User: The target is a bacterial zinc finger CHC2-type domain-containing protein.

Target sequence: MDQLSVYDLRKKYSDVSWKALLQVMEIPIAKERSTGTLYILSPFSGEKTASCQLVEKNGRFHDYSTGELGNKVQFVLWIQNHAKDITAESLETTEKVFKEAQNLTL

Starting binder: MRRRIIEFYYEYVDKAKSLEEARFVYEALKEFFGGRRVERARDRYVEEYGADLDNLEDVLDLLKQLLFAVALASGDEEAFNRFAEKVKRGR

Folding the sequences together gives this model.
């Protein structure tokens, strides 16, 4: 197995937090709930309201400004590639972000 | 209508200081969009997100989801207008 799927990346990097990912991606946190849930400005739209929800409990995001939802791997993949296409290249760029974020977690 | 709901949520809902205030919004959603529909959407969110309904911030996040999953999804702008009016007056 030379290439990891989205599922494989989710499992391999399951310990990587939203905060670590956002730090690597240089995305500011606009709001943090006491529960640990984060809100950011939508990376998928130009809206100025912090309407993109990132939840640690289930590893999901939901961008209420666009309706986009998914997991941490999809979040990184879609932003890094400006598209949802799953290719060797998009998976490689996504894993690089997760590797950097994992090092910050340690 | 999406932008209207986002602006309404942050101006009138997310500022709630107690579970009582949040419950008022929840009951208004049931009144204008159907109690069974709202309860099913609530149950799905609680199951999917592990929300603690005794935690105000979890309930505020739930209310945001309900506004989109029920109110926006209905496409019923008139019902949303009446719902919003009730919430604004109740503050």
């Amino acid at each position: 197995m030379d290439q990891l799927s989205v599922y494989d990346l989710r499992k391999k990097y399951s310990d990587v937090s939203w905060k670590a990912l956002l730090q690597v991606m240089e995305i500011p946190i606009a709001k943090e709930r006491s529960t640990g849930t984060l809100y950011i400005l939508s990376p998928f739209s130009g809206e100025k309201t912090a309407s993109c929800q990132l939840v640690e409990k289930n590893g999901r995001f939901h961008d209420y400004s666009t309706g986009e939802l998914g997991n941490k791997v999809q979040f990184v993949l879609w932003i890094q590639n400006h598209a949802k296409d799953i290719t060797a290249e998009s998976l490689e760029t996504t894993e690089k972000v997760f590797k950097e974020a994992q090092n910050l977690t340690l | 209508m999406r932008r209207r709901i986002i602006e309404f949520y942050y101006e009138y809902v997310d500022k709630a200081k107690s579970l009582e205030e949040a419950r008022f919004v929840y009951e208004a959603l049931k009144e204008f969009f159907g109690g069974r529909r709202v309860e099913r959407a609530r149950d799905r969110y609680v199951e999917e997100y592990g929300a603690d309904l005794d935690n105000l911030e979890d309930v505020l996040d739930l209310l945001k989801q309900l506004l989109f999953a029920v109110a926006l999804a209905s496409g019923d702008e008139e019902a949303f207008n009446r719902f919003a009016e009730k919430v604004k007056r109740g503050r």

All structures and binding effects discussed here come from computation, not measurement.

What does Y10L/Y45W/D58M do to the binder?

Expert: This mutant is predicted to weaken binding greatly. None of the original residues, in helices 1, 3 and 4 respectively, has a steady contact with the target. The mutant cannot be placed reliably, so contacts do not explain the loss. The starting binder remains the parent sequence, on which further changes are made.

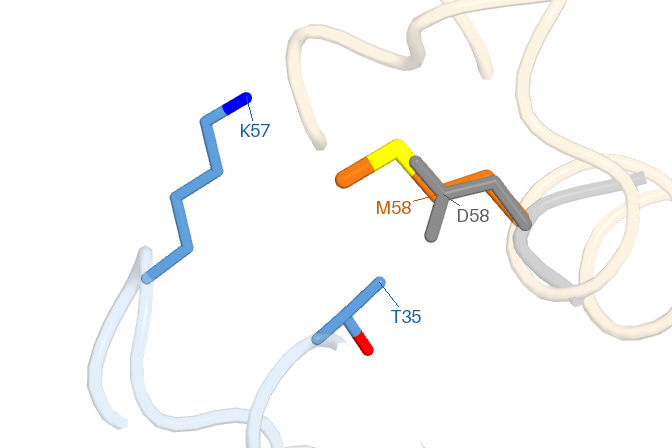
D58M is shown with the old side chain in gray, the new one in orange, and target residues T35 and K57 in blue. These views use one predicted model apiece and draw its polar contacts as dashes; some don't hold up in repeat predictions, and the text doesn't count them.

User: What about R2E/R3L/F68Y?

Expert: The predicted effect is negative. Helix 1 loses two positive charges and gains a negative one, while a ring in helix 4 gains a hydroxyl. None of the replaced residues consistently touches the target, and the mutant's placement is uncertain, leaving the cause open. The parent sequence stays.

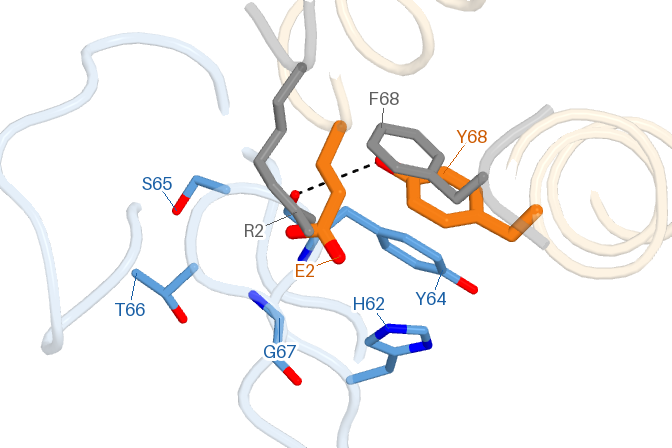
F68Y and R2E appear with target H62, Y64, S65, T66 and G67.

User: And Q65N alone?

Expert: It is predicted to leave binding about the same. Binder Q65, in helix 4, has no steady partner, whereas the shorter asparagine hydrogen bonds to target Y64. That bond brings no evident advantage here, and the change is not kept.

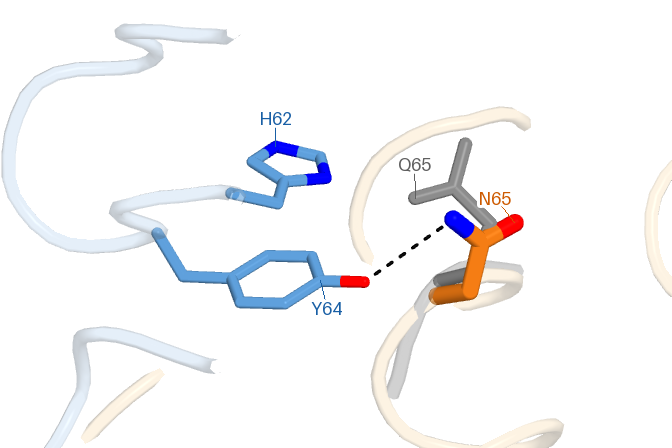
Q65N is drawn with target H62 and Y64.

User: How does Y49E/E57Q fare?

Expert: The predicted effect is strongly negative. An acid replaces a ring in helix 3, and an amide replaces an acid in helix 4. With no stable contacts at either position beforehand and no dependable pose afterward, neither change can be singled out. Both are dropped.

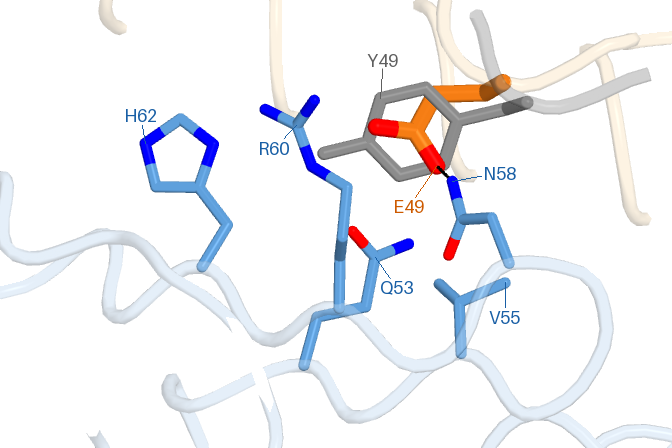
Y49E is shown with target Q53, V55, N58, R60 and H62.

User: What happens with E48L/E57K/D58E?

Expert: It is predicted to weaken binding sharply and is set aside. The changes make helices 3 and 4 less negative overall, but the original residues have no settled target partners and the mutant has no settled pose, so the structural reason is unclear.

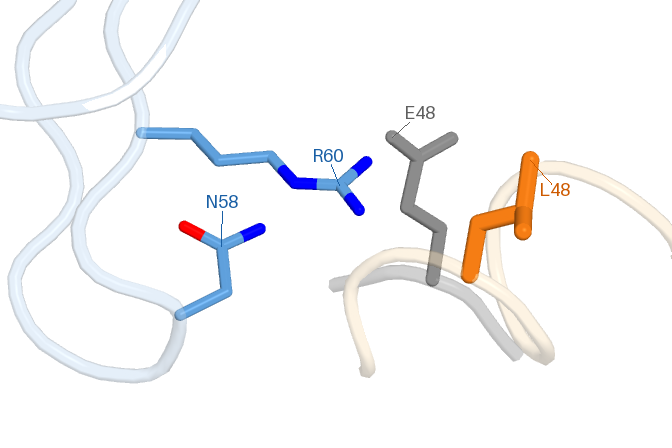
E48L is overlaid on the parent's pose, with target N58 and R60.

User: What does K64L do?

Expert: It is predicted to strengthen binding greatly. Binder K64, in helix 4, has no steady contact, but leucine packs against target Y39 and Y64. Helix 1 also gains contacts: binder R2 rests against target T66, and binder I6 against target S51 and Y64. A nonpolar side chain probably suits the two tyrosine rings better than a lysine, whose charge is costly to bury. This mutant becomes the parent sequence.

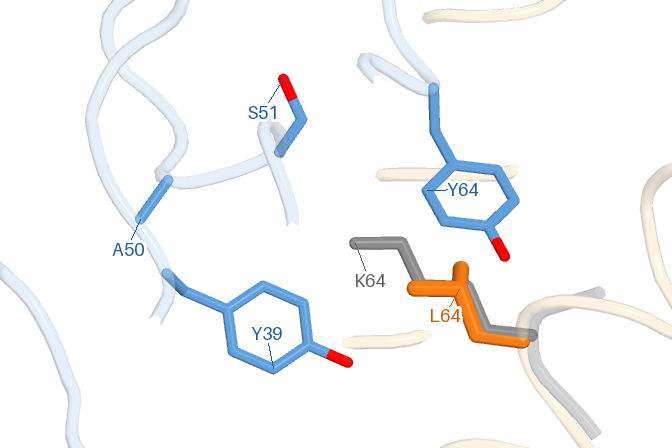
K64L appears with target Y39, A50, S51 and Y64.

User: On that parent, what about N55H/F68M?

Expert: The predicted effect is large and negative, so neither change is kept. Binder N55, in a loop, only grazes target T35, while binder F68 lies against target Y64. The mutant has no reliable pose. Losing the aromatic contact is a plausible cause, though the loop change may contribute.

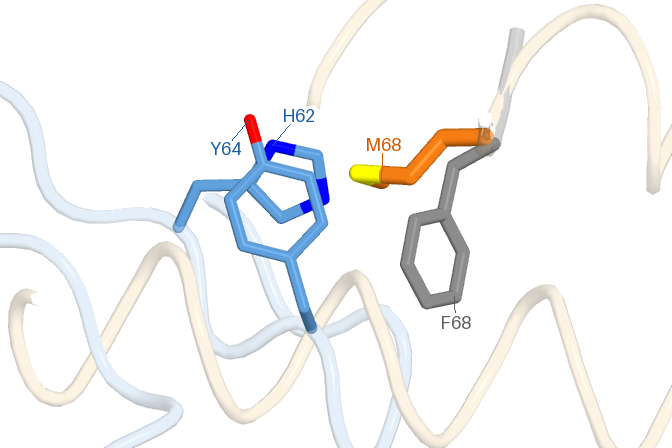
F68M is overlaid on the parent's pose, with target H62 and Y64.

User: How about I6M/E48K?

Expert: This pair is predicted to strengthen binding. In helix 1, M6 keeps isoleucine's contacts with target T49, S51 and Y64 but loses S65. In helix 3, E48 forms a salt bridge with target R60, whereas K48 packs against it, bringing like charges together. Binder R2 also stops packing against target T66. These contacts do not readily explain the gain, though flexible methionine may fit the surface better. Both changes join K64L in the parent sequence.

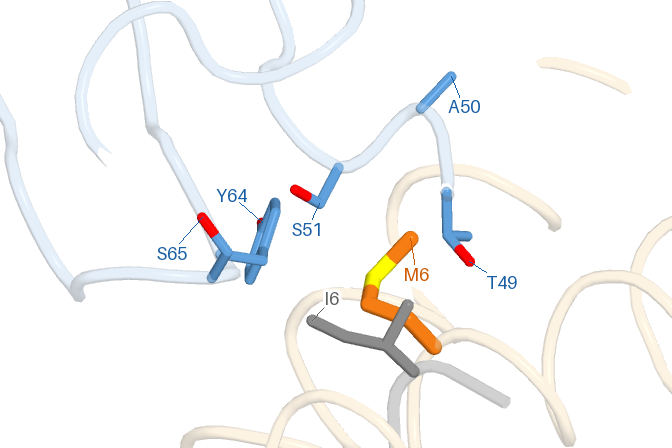
I6M is drawn with target T49, A50, S51, Y64 and S65.

User: What is the effect of E57L/L60G?

Expert: It is predicted to weaken binding severely. Binder E57 lies against target R33 and S34 and hydrogen bonds to both the side chain and backbone of S34, which leucine's side chain cannot do. Binder L60 only brushes target R33, but glycine could destabilize helix 4. Either change might explain why the mutant cannot be placed with confidence. The parent sequence stands.

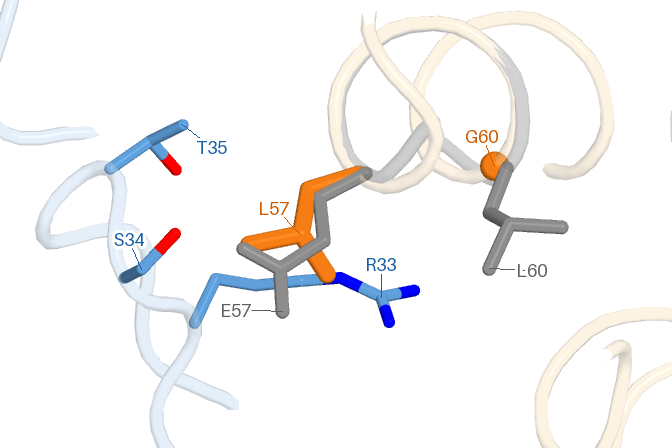
E57L and L60G are overlaid on the parent's pose, with target R33, S34 and T35.

User: And L60V/D61P?

Expert: The predicted effect is strongly negative. Binder L60 has little contact to lose, but D61 forms a salt bridge with target R33 and a hydrogen bond with target Y39. Proline offers neither and tends to break helices, which could account for the lack of a dependable pose. The pair is discarded.

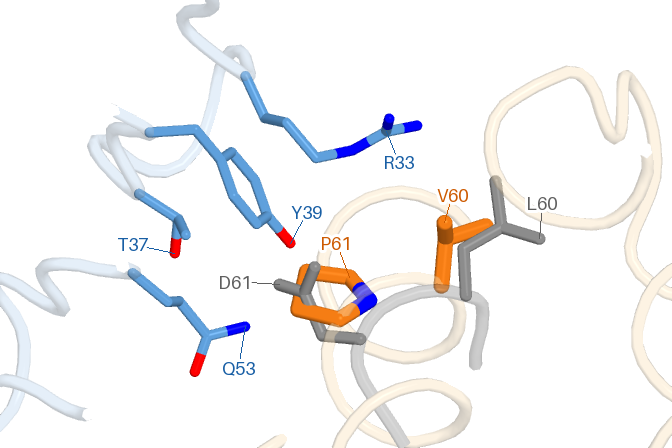
D61P and L60V appear with target R33, T37, Y39 and Q53.

User: What comes of Y10F/D58F/D61E?

Expert: This mutant is predicted to weaken binding greatly and is not kept. Binder Y10 packs against target K31, T49 and A50 and hydrogen bonds to the A50 backbone. F10, lacking the hydroxyl, loses that bond and touches target Y39 and T49. Binder position 58 only skims target T35 either way. The longer E61 keeps the salt bridge to target R33 but hydrogen bonds to target T35 and T37 instead of Y39.

Binder M6 also loses target T49, and the backbone bond to target K57 moves from binder G50 to Y49. The original hydrogen bonds may matter more than their replacements, but no change is isolated.

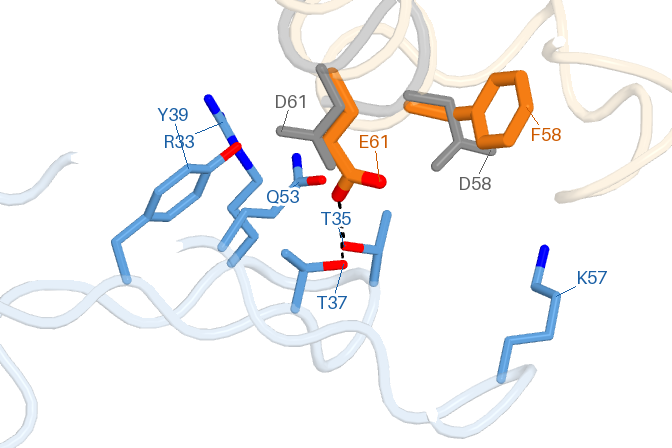
D61E and D58F are shown with target R33, T35, T37, Y39, Q53 and K57.

User: What about N55T/E57K/D61T?

Expert: The predicted effect is heavily negative, and the parent sequence stays. The mutant, which has no trustworthy pose, removes two acids beside target R33, including its salt bridge partner D61, and puts a lysine there. Poorer charge matching seems a likelier cause than altering binder N55, which hardly reaches target T35.

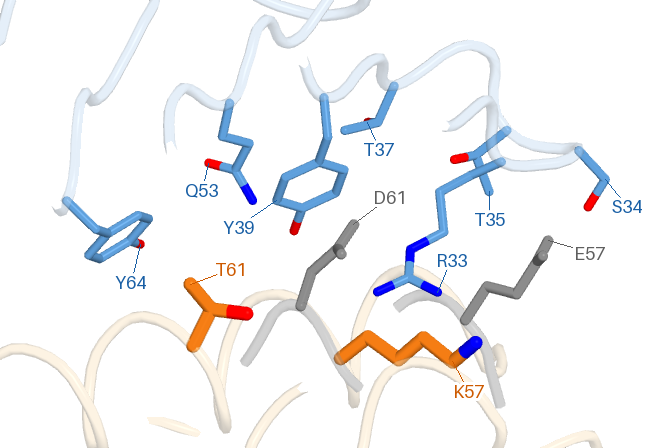
D61T and E57K are overlaid on the parent's pose, with target residues including R33, S34 and Y39.

User: How does I5F/G50D/Q65N do?

Expert: The predicted effect is positive. Binder I5, in helix 1, has no steady contact, while F5 packs against target Y64. Loop residue D50 preserves glycine's backbone hydrogen bond to target K57, and N65 preserves glutamine's bond to target Y64.

Elsewhere, binder D58 gains a salt bridge with target K57, and the backbone of binder K48 bonds to target N58. Binder R2 shifts its hydrogen bond from the backbone of target Y64 to that of T66, and binder M6 leaves target Y64. The new ring contact may help, but the credit belongs to the group, and all three changes enter the parent sequence.

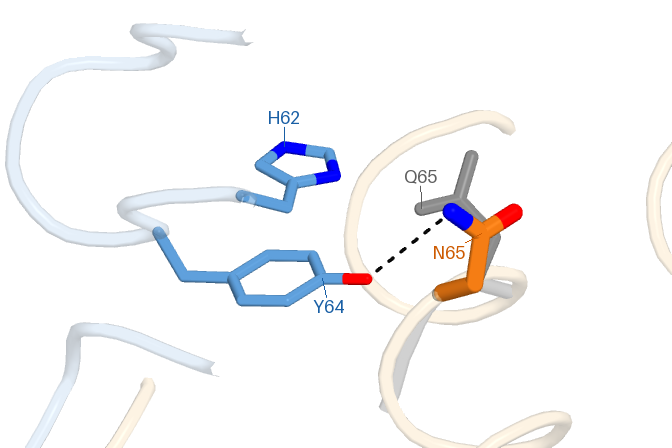
Q65N appears with target H62 and Y64.

User: What does R3K do?

Expert: The predicted effect is roughly neutral. Arginine and lysine at this helix 1 position both make only glancing contact with target E47, so a swap that preserves the charge probably has little to disturb. R3 stays.

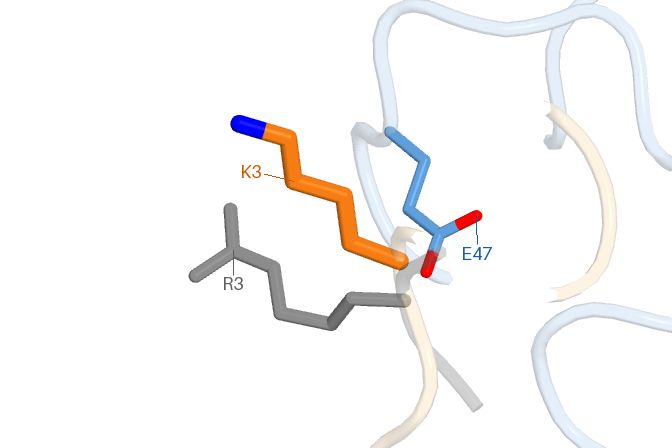
R3K is drawn with target E47.

User: And changing back with K48E?

Expert: It is predicted to leave binding essentially unchanged. Glutamate restores the salt bridge with target R60 in place of the like-charge pairing, but the backbone bond to target N58 disappears, as does binder R2's bond to target T66. These effects may offset each other. The result suggests that I6M drove the earlier gain from I6M/E48K, although the background now differs. K48 is retained.

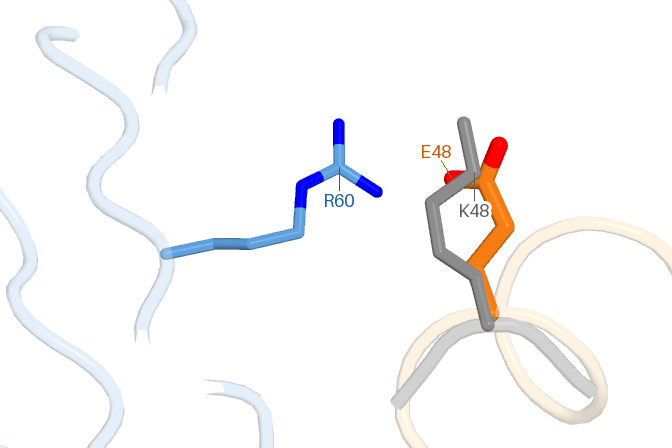
K48E is shown with target R60.

User: What happens with Y9Q/Y10M/D50E?

Expert: It is predicted to weaken binding by a wide margin. In helix 1, Q9 loses tyrosine's hydrogen bond to target R33, and M10 keeps target T49 but loses both K31 and the bond to the A50 backbone. Binder E50 scarcely reaches target K57, to which the D50 backbone bonds.

Binder F5 and M6 also lose target Y64 and T49 respectively, and binder R2's bond returns from target T66 to Y64. The two tyrosines may help seat helix 1, though the loop change cannot be separated from them. Nothing is carried forward.

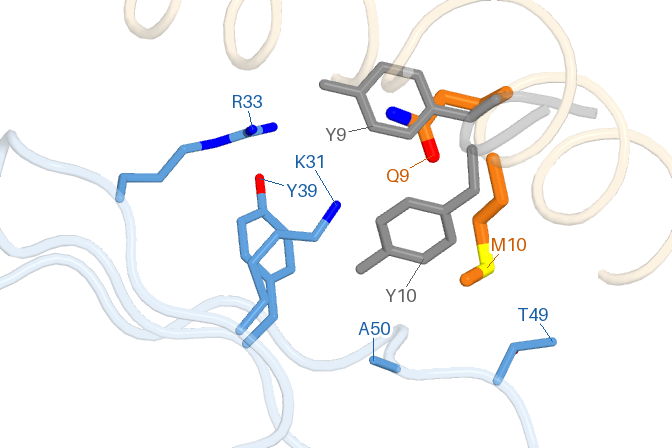
Y10M and Y9Q appear with target K31, R33, Y39, T49 and A50.

User: How about M6L?

Expert: The predicted effect is negative, so M6 stays. Methionine packs against target T49 and S51, while leucine contacts target S51, Y64 and S65. Binder F5 loses target Y64 and binder Y10 loses target K31, while binder R2 now packs against target T66 and bonds to the Y64 backbone instead. With only one change made, a reasonable inference is that unbranched methionine accommodates its neighbors better than branched leucine.

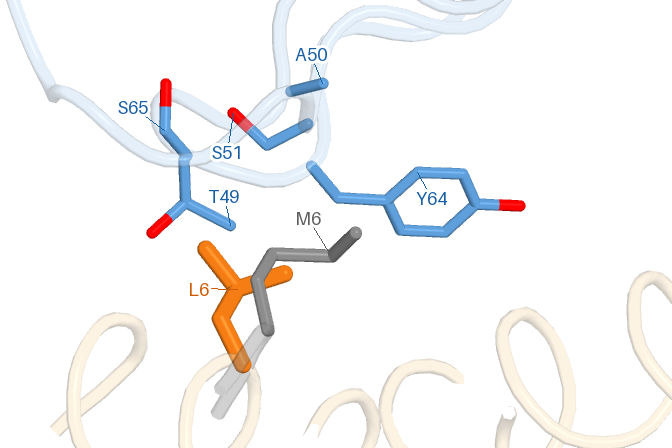
M6L is drawn with target T49, A50, S51, Y64 and S65.

User: What is the effect of R2M/E57L/D61E?

Expert: This mutant is predicted to weaken binding substantially and is dropped. It removes the side chains through which binder R2 bonds to target T66 and binder E57 to target S34, and it lengthens the acid that meets target R33 and Y39. No reliable pose emerges. E57L and D61E each appear in another large predicted loss, but neither is tested alone.

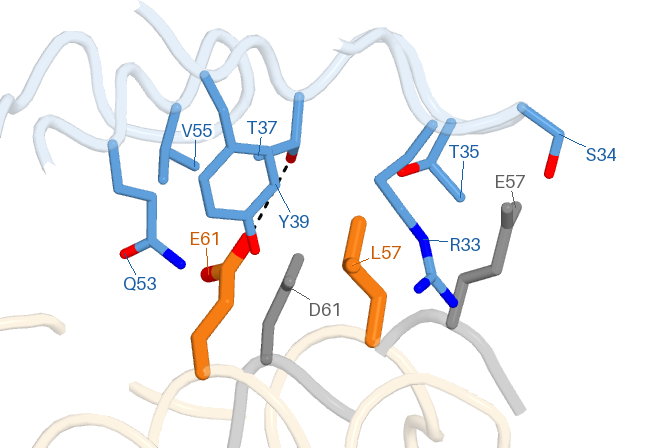
D61E and E57L are shown with target residues including R33, S34, T37 and Y39.

User: And E7R/L60V?

Expert: The predicted effect is negative, and the parent sequence holds. Before and after, binder position 7 in helix 1 only brushes target T49, as position 60 does target R33. Binder R2 gains a bond to the backbone of target S65, while binder Y10 loses target K31. The cause may be indirect, perhaps valine's lower preference for helices or the charge reversal.

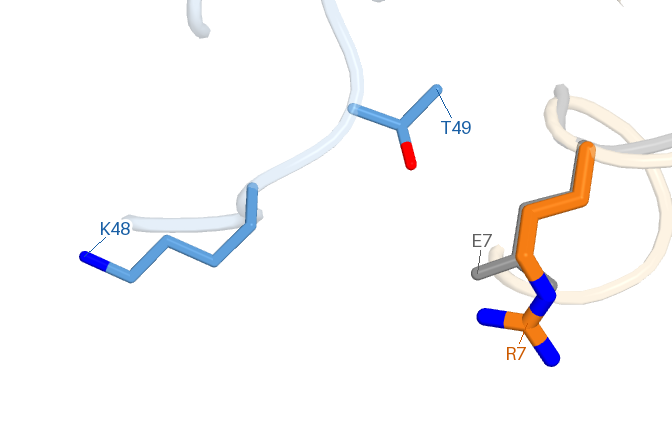
E7R appears with target K48 and T49.

User: Which design comes out best, and what does this target want from a binder?

Expert: The best carries I5F/I6M/E48K/G50D/K64L/Q65N, a combination predicted to strengthen binding greatly over the start, with a confidently modelled interface.

Final sequence: MRRRFMEFYYEYVDKAKSLEEARFVYEALKEFFGGRRVERARDRYVEKYDADLDNLEDVLDLLLNLLFAVALASGDEEAFNRFAEKVKRGR

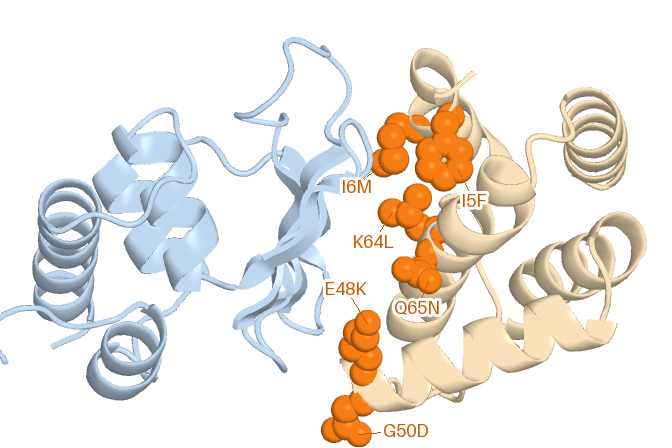
The whole final complex is shown with the target in pale blue, the binder in pale orange, and side chains that differ from the start as orange spheres.

The predictions favor nonpolar packing around target Y39 and Y64. Leucine at binder position 64 has the clearest support, giving a large predicted gain by itself. Binder F5 and F68 add rings against target Y64, with F68 also reaching target H62, and an amide at binder position 65 supplies a hydrogen bond. At binder position 6, methionine is favored over leucine against target T49 and S51.

Around target K31, R33 and S34, the predictions favor acids and hydrogen bonding groups. Binder D61 links target R33 and Y39, binder E57 holds target S34, and binder Y9 and Y10 bond to target R33 and the A50 backbone. Their support comes from combined changes, so their individual weights are uncertain. Binder D14, never varied, forms salt bridges with target K31 and R33. Binder Y49 packs against target V55 and N58, while binder D58 and the D50 backbone engage target K57.

Binder position 3 tolerates arginine or lysine, and position 48 lysine or glutamate. The predictions argue against lysine at binder position 64, and against combinations that remove the rings at 9, 10 or 68, replace or lengthen the acids at 57 and 61, or put glycine or proline at 60 or 61 in helix 4.